# Fitting an antibody to coenzyme PQQ synthesis protein D

A methionine on a strand, touched by both antibody chains, marks this site on coenzyme PQQ synthesis protein D from Eubacteriales. Loops and a helical face complete the surface. Every structure and binding effect here comes from computation, not measurement.

Target sequence: MKLKKEFVLRRLADCNVVLYIGEGAANLNGMTTLNETGRFLWEQLQTEKTVDQLVSALREEYEVDEETAYQHVQAFTNKLKEEGYLE

Starting antibody Fv: VH: QVQLVQSGAEVKKPGSSVKVSCKASGGSIDIYNISWVRQAPGQGLEWMGGILRRLGIRNYAQKFQGRVTITADESTSTAYMELSSLRSEDTAVYYCARIALLDTGSRGFQTFVMDIWGQGTTVTVSS VL: QSALTQPASVSASPGQSITISCTGTSSDVGGLRYVSWYQQHPGKAPKLLIFDVSNRPSGVSHRFSGSKSGNTASLTISGLQAEDEADYYCASLTSNFRWVFGTGTKVTVL

Predicted starting complex, target first:
Amino acid sequence: MKLKKEFVLRRLADCNVVLYIGEGAANLNGMTTLNETGRFLWEQLQTEKTVDQLVSALREEYEVDEETAYQHVQAFTNKLKEEGYLE
Amino acid sequence: QVQLVQSGAEVKKPGSSVKVSCKASGGSIDIYNISWVRQAPGQGLEWMGGILRRLGIRNYAQKFQGRVTITADESTSTAYMELSSLRSEDTAVYYCARIALLDTGSRGFQTFVMDIWGQGTTVTVSS
Amino acid sequence: QSALTQPASVSASPGQSITISCTGTSSDVGGLRYVSWYQQHPGKAPKLLIFDVSNRPSGVSHRFSGSKSGNTASLTISGLQAEDEADYYCASLTSNFRWVFGTGTKVTVL
């Protein structure tokens, strides 16, 4: 899975905000904001990754057990799919 | 214990302006993240506008554009809402509310909510 | 005309469950992506109950739950109690950080 190129992450003060840089930005129905863990996974998804690769990356960066990391990655990537951020 | 304490009730004549204050107390609140909501007697909640300094945003509902001004004073930890050209239909209770950024159930995602509310300020517009 | 429509009133006996609907009426509310629910007792300020469809802030009873299907969000109150008698509002956060409140629902405990 990989993020669409039309969506970019920008830091505004202490917020990580997803912006649409293509056409029709007014159609996004509010802005998406990510915490630091969400920012980390967003950055990993700038290139093609599997769920297992995201879990491995998360566990290298944070102290977290495999089951919790898997649940986190599944919840996060499911939300990305729902919002239409994935290629 | 964070609280928002609003100014007292006001009686105004049509055509005048009202300025309602909202003071943060009992903790650290960024007074530049405040929403204003009103409620006419027997009616529902109506969002008027807000300041979200984190994103450089000052937004007003279309209905109030041109009549409402929302400001904040960091030195006194006080937000203000000023409504001009008052009419009888502007008779309402006016609330301020903190705009907070909360983590969602989809871990990594956050959203904005109105989590702490002031007690309300009754504004009566009558001739 | 509000972009979010709720039933005007709902009633049930103590111990029963009720569900309050909140239906988007225009594309401006974007499928209720950021729907939140507020409880308001008579003469009191609103209180946040539910945010982002189904999340409870700290200190809110687990008797309150939320869900969404399509353009309809739902608030469910299980084990209805006398103190649940209040007005309930959904709200949606639109693009450009604007809130729209639903029409409001009066809950009566019989």

Numbering is sequential along each chain. Antibody residues are labelled heavy-chain or light-chain, and unlabelled residues belong to the target. Each design is built on the best design so far and compared with it.

## Design 1

Heavy-chain p.Leu55Ala shortens a leucine touching Cys15 and Met31. Heavy-chain p.Phe109Tyr alters a ring nestled among Thr32, Leu34, Phe76, Lys79 and Leu80. Light-chain p.Arg33Gly removes an arginine salt-bridged to Glu83. Do they bring about stronger binding than the starting antibody's?

Prediction: No, modelled binding weakens, and the starting antibody stays. The tyrosine keeps only Leu34 and Lys79, the alanine merely grazes Ala13, and the salt bridge disappears. Any of these losses could be responsible.

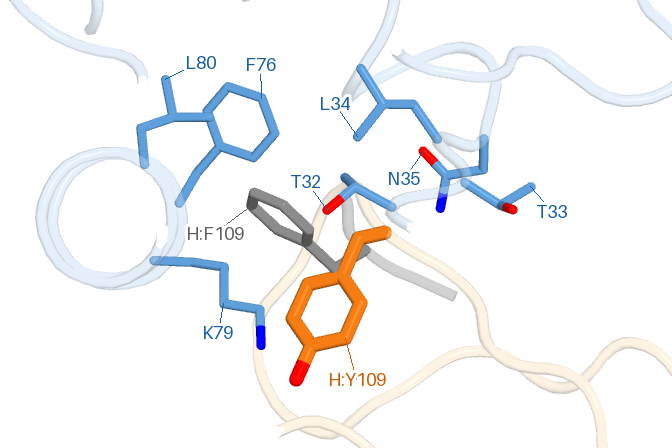
Heavy-chain p.Phe109Tyr near Leu34, Phe76 and Lys79, with the old side chain gray, the new one orange and target residues blue. In every panel, a dashed line is a polar contact in that particular model; a bond that most other predictions lack is treated as absent in the text.

## Design 2

Heavy-chain p.Arg107Pro replaces an arginine resting on His72. Heavy-chain p.Gln110Glu charges a residue that lies along Thr33, Leu34 and Asn35, hydrogen-bonded to Thr33 backbone to backbone. In short, what is the expected effect?

Prediction: They are expected to enhance binding, and both are carried forward. Proline touches Ala75 as well as His72, while glutamate keeps the backbone bond. Proline may stiffen the loop against the helix, outweighing the lost salt bridge between heavy-chain Arg54 and Asp14, but neither mutation is tested alone.

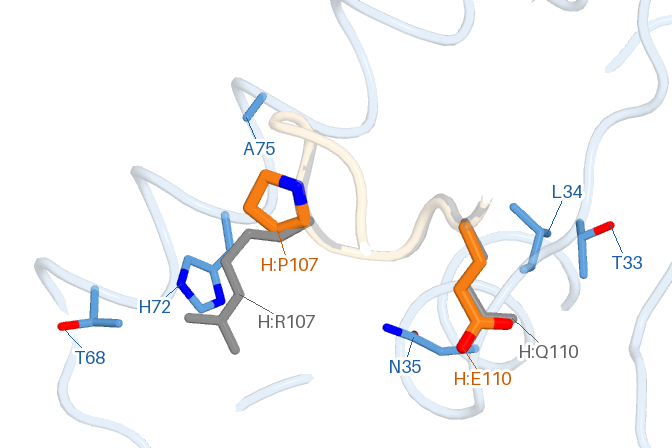
Heavy-chain p.Gln110Glu and p.Arg107Pro with Thr33, Asn35, His72 and Ala75.

## Design 3

Heavy-chain p.Ser106Thr enlarges a serine on Lys79, heavy-chain p.Phe112Gly removes a ring from Met31, and light-chain p.Ser92Asp charges a residue brushing Asn29 and Gly30. Is binding tightened or loosened?

Prediction: Greatly loosened, by the look of the model, so none is kept. Threonine adds Ala75, but glycine and aspartate make no lasting contact, and the antibody shifts. Lost methionine packing, a floppier loop or a poorly accommodated charge could explain it.

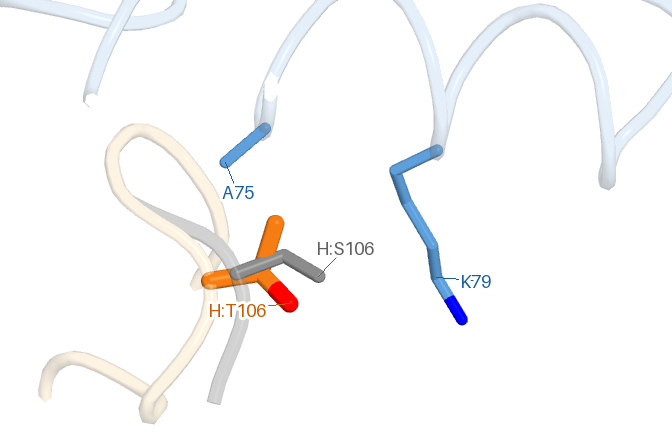
Heavy-chain p.Ser106Thr beside Ala75 and Lys79.

## Design 4

Heavy-chain p.Phe109His changes the ring in the pocket around Leu34 and Phe76. Light-chain p.Asn96Tyr replaces a residue skimming Ala26 and Asn27. Is binding diminished in this variant?

Prediction: Yes, computed binding is much diminished, and both are dropped. Histidine loses Thr32 and Leu80, and tyrosine finds no steady partner. A smaller, polar ring probably suits this largely hydrophobic pocket poorly.

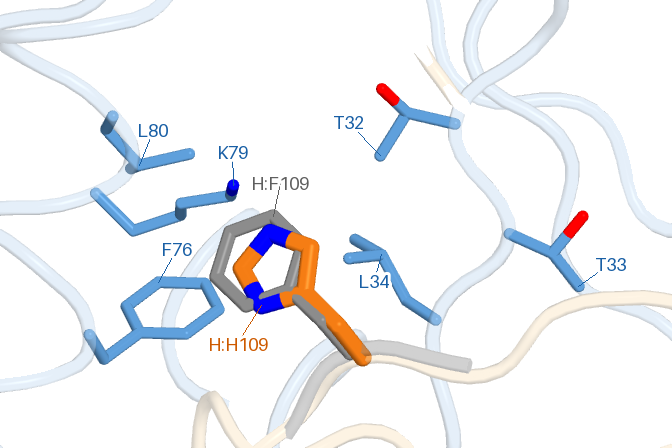
Heavy-chain p.Phe109His among Thr32, Leu34, Phe76 and Leu80.

## Design 5

Heavy-chain p.Pro107Arg restores arginine where proline touches His72 and Ala75. Light-chain p.Gly31Asn replaces a glycine grazing Asn29. Could they cost the antibody some of its grip?

Prediction: Yes, the modelled grip loosens, so neither stays. Arginine touches only Ala75, and the returning salt bridge from heavy-chain Arg54 to Asp14 does not compensate. This supports a role for proline, though the asparagine may contribute.

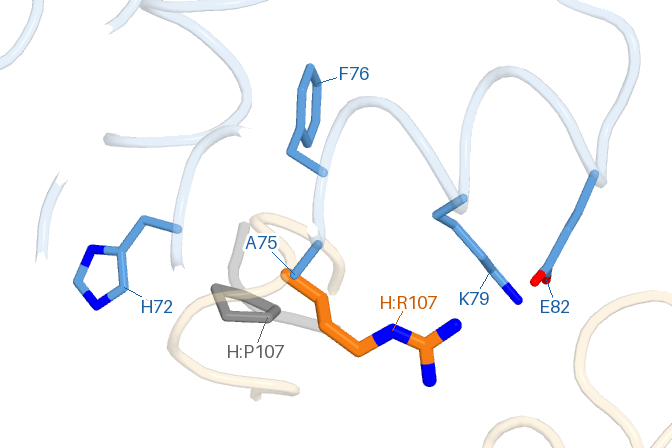
Heavy-chain p.Pro107Arg near His72 and Ala75.

## Design 6

Heavy-chain p.Gly108Met adds a side chain where the backbone bonds to Asn35. Light-chain p.Leu93Met changes a residue lying against Met31 and bonded to its backbone, and light-chain p.Asn96Ile changes one skimming Ala26 and Asn27. Does stronger binding result?

Prediction: No, predicted binding weakens sharply, and all are discarded. The backbone bonds survive, and heavy-chain Met108 gains Thr37, Gly38, Leu41, His72 and Phe76. The isoleucine has no steady partner and light-chain Phe97 leaves Leu12, but the contacts do not readily explain so large a decline.

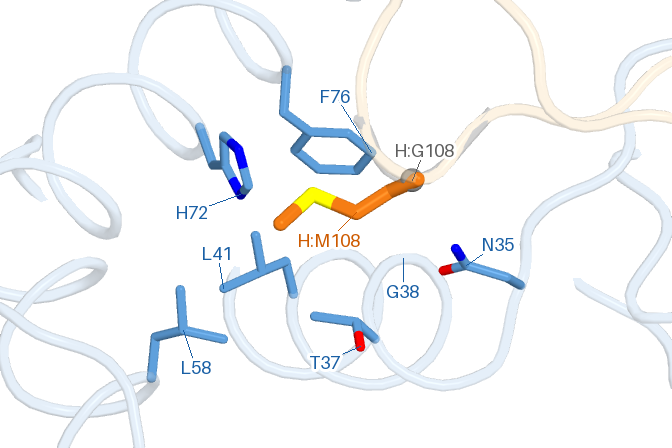
Heavy-chain p.Gly108Met with Asn35, Leu41, His72 and Phe76.

## Design 7

Heavy-chain p.Glu110Ile replaces the glutamate on Thr33 and Asn35. Light-chain p.Tyr34Val removes a ring touching Met31 and Lys79 and hydrogen-bonded to Thr32. Light-chain p.Leu93Lys charges another partner of Met31. Briefly, what effect is expected?

Prediction: They are expected to diminish binding greatly, and none is retained. The antibody moves. Isoleucine keeps the Thr33 backbone bond, but valine loses contact and lysine only brushes Gly30. Lysine's charge may be unwelcome in a leucine's place, or isoleucine may suit polar Asn35 poorly.

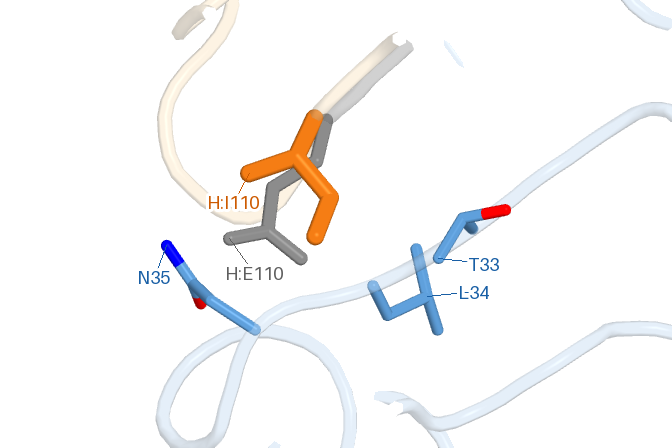
Heavy-chain p.Glu110Ile alongside Thr33, Leu34 and Asn35.

## Design 8

Heavy-chain p.Pro107Trp replaces the proline on His72 and Ala75, heavy-chain p.Glu110Tyr the glutamate on Thr33 and Asn35, and light-chain p.Leu32Ser a leucine on Asn29. Is binding tightened or loosened?

Prediction: Much loosened, by the look of the computation, so these are set aside. The antibody cannot be placed reliably, leaving its new contacts unknown. Two bulky aromatics might crowd the heavy-chain loop, but that is conjecture.

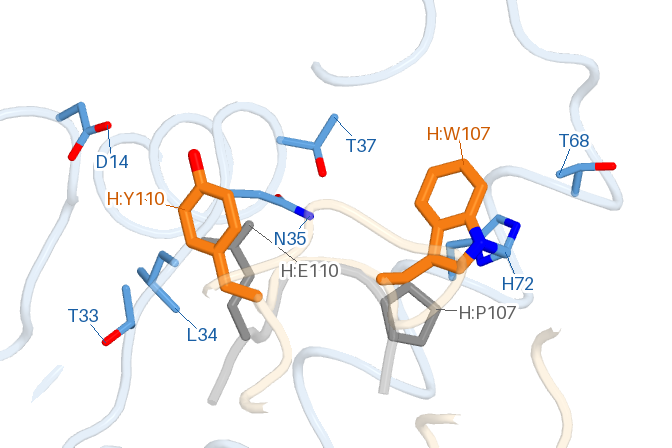
Heavy-chain p.Glu110Tyr and p.Pro107Trp with Thr33, Asn35 and His72.

## Design 9

Heavy-chain p.Pro107Gln changes the partner of His72 and Ala75. Light-chain p.Arg33Thr removes an arginine salt-bridged to Glu83 and hydrogen-bonded to Tyr85. Light-chain p.Phe97Gln replaces a ring on Leu12 and Met31. Is binding diminished?

Prediction: Yes, diminished in the model, and the best design so far stands. In a shifted complex, heavy-chain Gln107 and light-chain Thr33 only graze the target, while light-chain Gln97 bonds to the Leu28 backbone. The new contacts apparently cannot repay the lost packing and charge pairing.

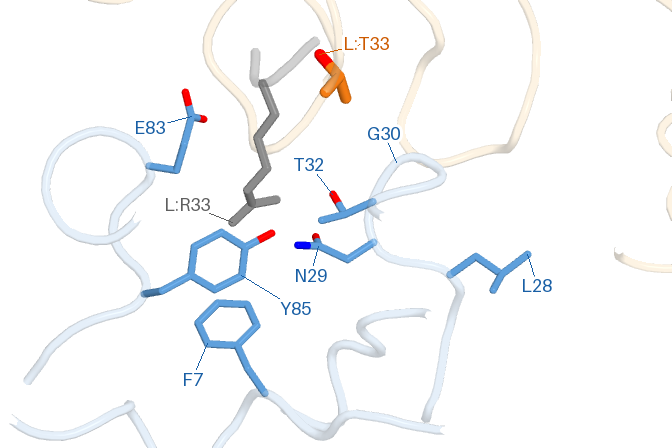
Light-chain p.Arg33Thr near Gly30, Glu83 and Tyr85.

## Design 10

Heavy-chain p.Phe109Ser takes the ring away from Leu34, Phe76 and their neighbours. Light-chain p.Arg33Leu replaces the arginine bonded to Glu83 and Tyr85. Could this cost some grip?

Prediction: Yes, the computed grip loosens severely, and both are rejected. No dependable arrangement emerges from which to read contacts. Serine is presumably too small for the pocket, and leucine cannot supply arginine's polar bonds.

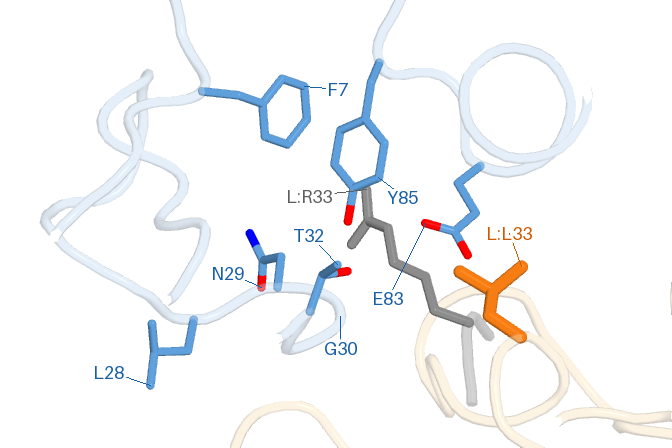
Light-chain p.Arg33Leu with Gly30, Glu83 and Tyr85.

## Design 11

Heavy-chain p.Met114Leu alters a residue with no lasting target contact. Light-chain p.Tyr34His replaces the ring on Met31, Thr32 and Lys79, and light-chain p.Leu93Phe enlarges the leucine backbone-bonded to Met31. Do they bring about stronger binding than that of the best design so far?

Prediction: Yes, stronger binding is predicted, and all three are carried forward. None of the new residues steadily touches the target. Instead the antibody resettles: light-chain Leu32 reaches Thr32, heavy-chain Asp103 bonds to Asn35, and heavy-chain Glu110 meets Leu34, while some Met31 packing goes. The benefit seems indirect, perhaps through repacking between the chains, and no single mutation can be credited.

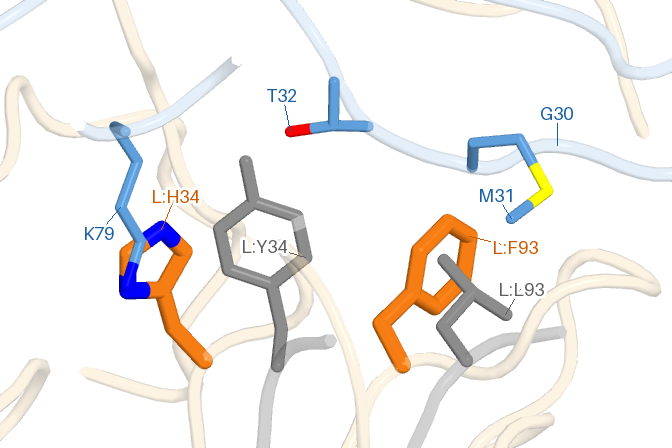
Light-chain p.Tyr34His and p.Leu93Phe with Met31, Thr32 and Lys79.

## Design 12

Heavy-chain p.Arg54Lys changes a residue backbone-bonded to Asp14, heavy-chain p.Ser106Val one grazing Lys79, and light-chain p.Gly31Asn one grazing Glu83. What is the expected effect?

Prediction: They are expected to have essentially no effect, and are not adopted. Lysine keeps the backbone bond, and valine rests on Ala75 and Lys79. As the antibody shifts, Met31 packing returns but heavy-chain Asp103 releases Asn35, so gains and losses plausibly cancel.

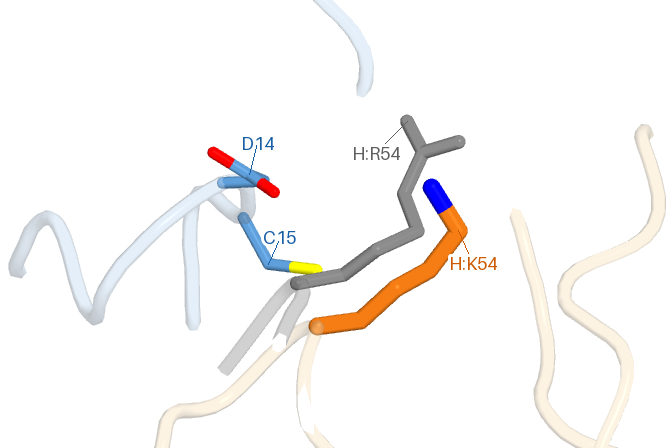
Heavy-chain p.Arg54Lys beside Asp14 and Cys15.

## Design 13

Heavy-chain p.Phe109Leu puts an aliphatic side chain into the pocket around Leu34 and Phe76. Light-chain p.Leu32Ile reshapes a leucine touching Thr32, Lys79, Glu83 and Tyr85. Is binding tightened or loosened?

Prediction: Substantially loosened, to judge by the model, so neither is kept. The complex shifts, the new leucine misses Thr32 and Leu80, and the isoleucine misses Thr32 and Lys79. Shape seems to matter beyond hydrophobicity, and a new salt bridge from light-chain Asp52 to Lys79 offers no rescue.

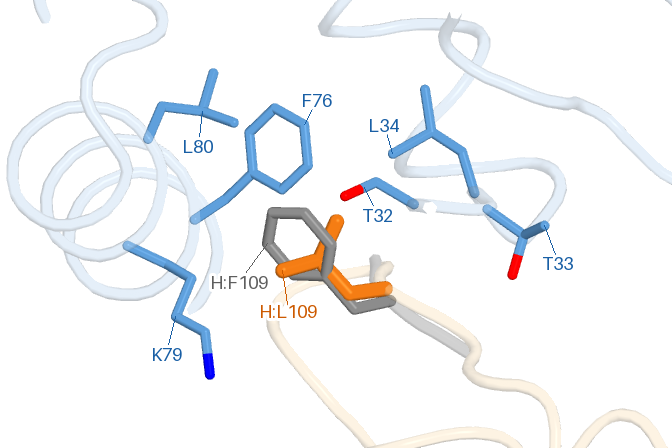
Heavy-chain p.Phe109Leu among Thr32, Leu34, Phe76 and Leu80.

## Design 14

Heavy-chain p.Arg53His alters a residue brushing Ala13. Heavy-chain p.Arg54Lys and light-chain p.Ser95Val alter residues backbone-bonded to Asp14 and Gly30, respectively. Is binding diminished in this variant?

Prediction: Yes, predicted binding is heavily diminished, and all are dropped. The heavy-chain positions keep their contacts. Valine lies against Asn29, Gly30 and Met31 but loses the backbone bond, and light-chain Phe97 leaves Val17 and Leu28. A branched side chain may displace this loop, though the histidine could also matter.

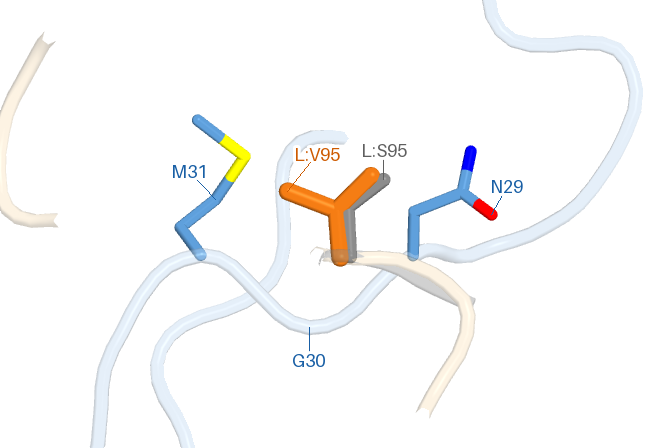
Light-chain p.Ser95Val with Asn29, Gly30 and Met31.

## Design 15

Heavy-chain p.Ser106Arg replaces the serine skimming Lys79, heavy-chain p.Gly108Arg the glycine bonded to Asn35, and light-chain p.Gly31Arg the glycine skimming Glu83. Could they cost the antibody grip?

Prediction: Yes, the modelled grip loosens greatly, and none stays. Heavy-chain Arg106 reaches His72, heavy-chain Arg108 keeps its backbone bond, and light-chain Arg31 bonds to the Glu82 backbone. However, the antibody shifts and light-chain Leu32 leaves Thr32 and Lys79. Added bulk and positive charge near Lys79 may be responsible.

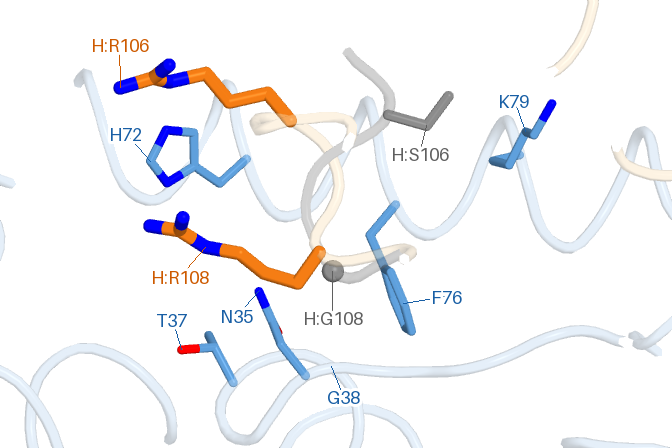
Heavy-chain p.Gly108Arg and p.Ser106Arg with Asn35, His72 and Lys79.

## Design 16

Light-chain p.Gly31Arg replaces the glycine near Glu83, light-chain p.Ser95Thr the serine bonded to Gly30, and light-chain p.Phe97Ile the ring on Val17, Leu28 and Gly30. Do they bring about stronger binding?

Prediction: No, computed binding weakens, so they are discarded. In the shifted complex, arginine grazes Asn29, threonine rests on Asn29 without the Gly30 bond, and isoleucine moves to Met31. As in Design 14, losing that bond and the aromatic packing is a plausible cause.

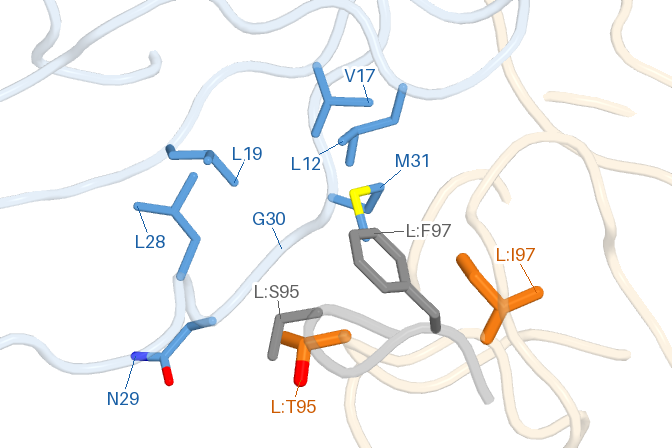
Light-chain p.Ser95Thr and p.Phe97Ile with Val17, Leu28, Gly30 and Met31.

## Design 17

Heavy-chain p.Ser28Thr changes a residue without a steady target partner, heavy-chain p.Pro107Ala the proline on His72 and Ala75, and heavy-chain p.Glu110Gln the glutamate along Thr33, Leu34 and Asn35. What, briefly, is the expected effect?

Prediction: They are expected to diminish binding, and are left behind. Threonine stays out of contact and glutamine keeps glutamate's contacts, but alanine loses Ala75 and light-chain Phe97 loses Val17. This again suggests a role for proline, without excluding one for glutamate's charge.

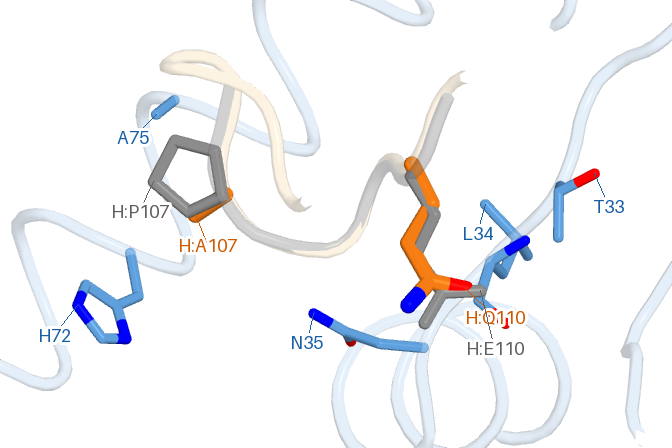
Heavy-chain p.Glu110Gln and p.Pro107Ala with Thr33, Asn35, His72 and Ala75.

## What this target wants

Design 11 is the best overall and is predicted to bind better than the starting antibody. It carries heavy-chain p.Arg107Pro, p.Gln110Glu and p.Met114Leu, with light-chain p.Tyr34His and p.Leu93Phe.

Final sequence: VH: QVQLVQSGAEVKKPGSSVKVSCKASGGSIDIYNISWVRQAPGQGLEWMGGILRRLGIRNYAQKFQGRVTITADESTSTAYMELSSLRSEDTAVYYCARIALLDTGSPGFETFVLDIWGQGTTVTVSS VL: QSALTQPASVSASPGQSITISCTGTSSDVGGLRHVSWYQQHPGKAPKLLIFDVSNRPSGVSHRFSGSKSGNTASLTISGLQAEDEADYYCASFTSNFRWVFGTGTKVTVL

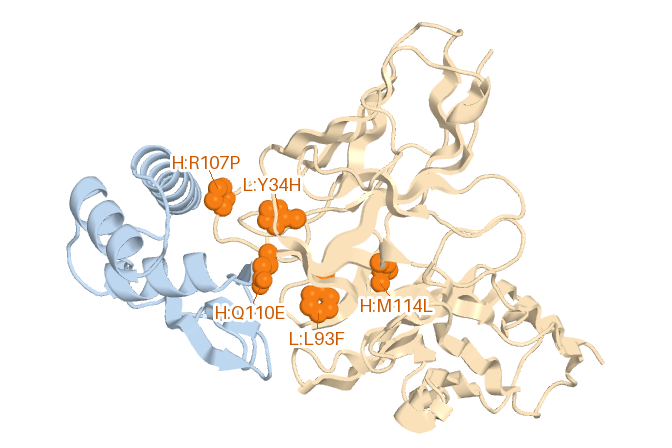
The final complex, with the target pale blue, the antibody pale orange and side chains that differ from the start as orange spheres.

The predictions favor an interface built around the third heavy-chain binding loop. Heavy-chain Phe109 fills the pocket between strand and helix, heavy-chain Pro107 lies on His72 and Ala75, and heavy-chain Gly108 and Glu110 bond to the backbones of Asn35 and Thr33. Alongside, they favor light-chain Leu32 against Thr32 and Lys79, a small light-chain Ser95 bonded to Gly30, and an aromatic light-chain Phe97 over Val17 and Leu28.

Because mutations always come in groups, the lesson at each position is an inference. With that caution, the predictions favor keeping light-chain Arg33 and avoiding substitutes for heavy-chain Phe109 or Pro107, bulk at heavy-chain position 108, and branching at light-chain position 95. Extra contacts alone do not assure better predicted binding, especially when they displace backbone bonds or aromatic packing.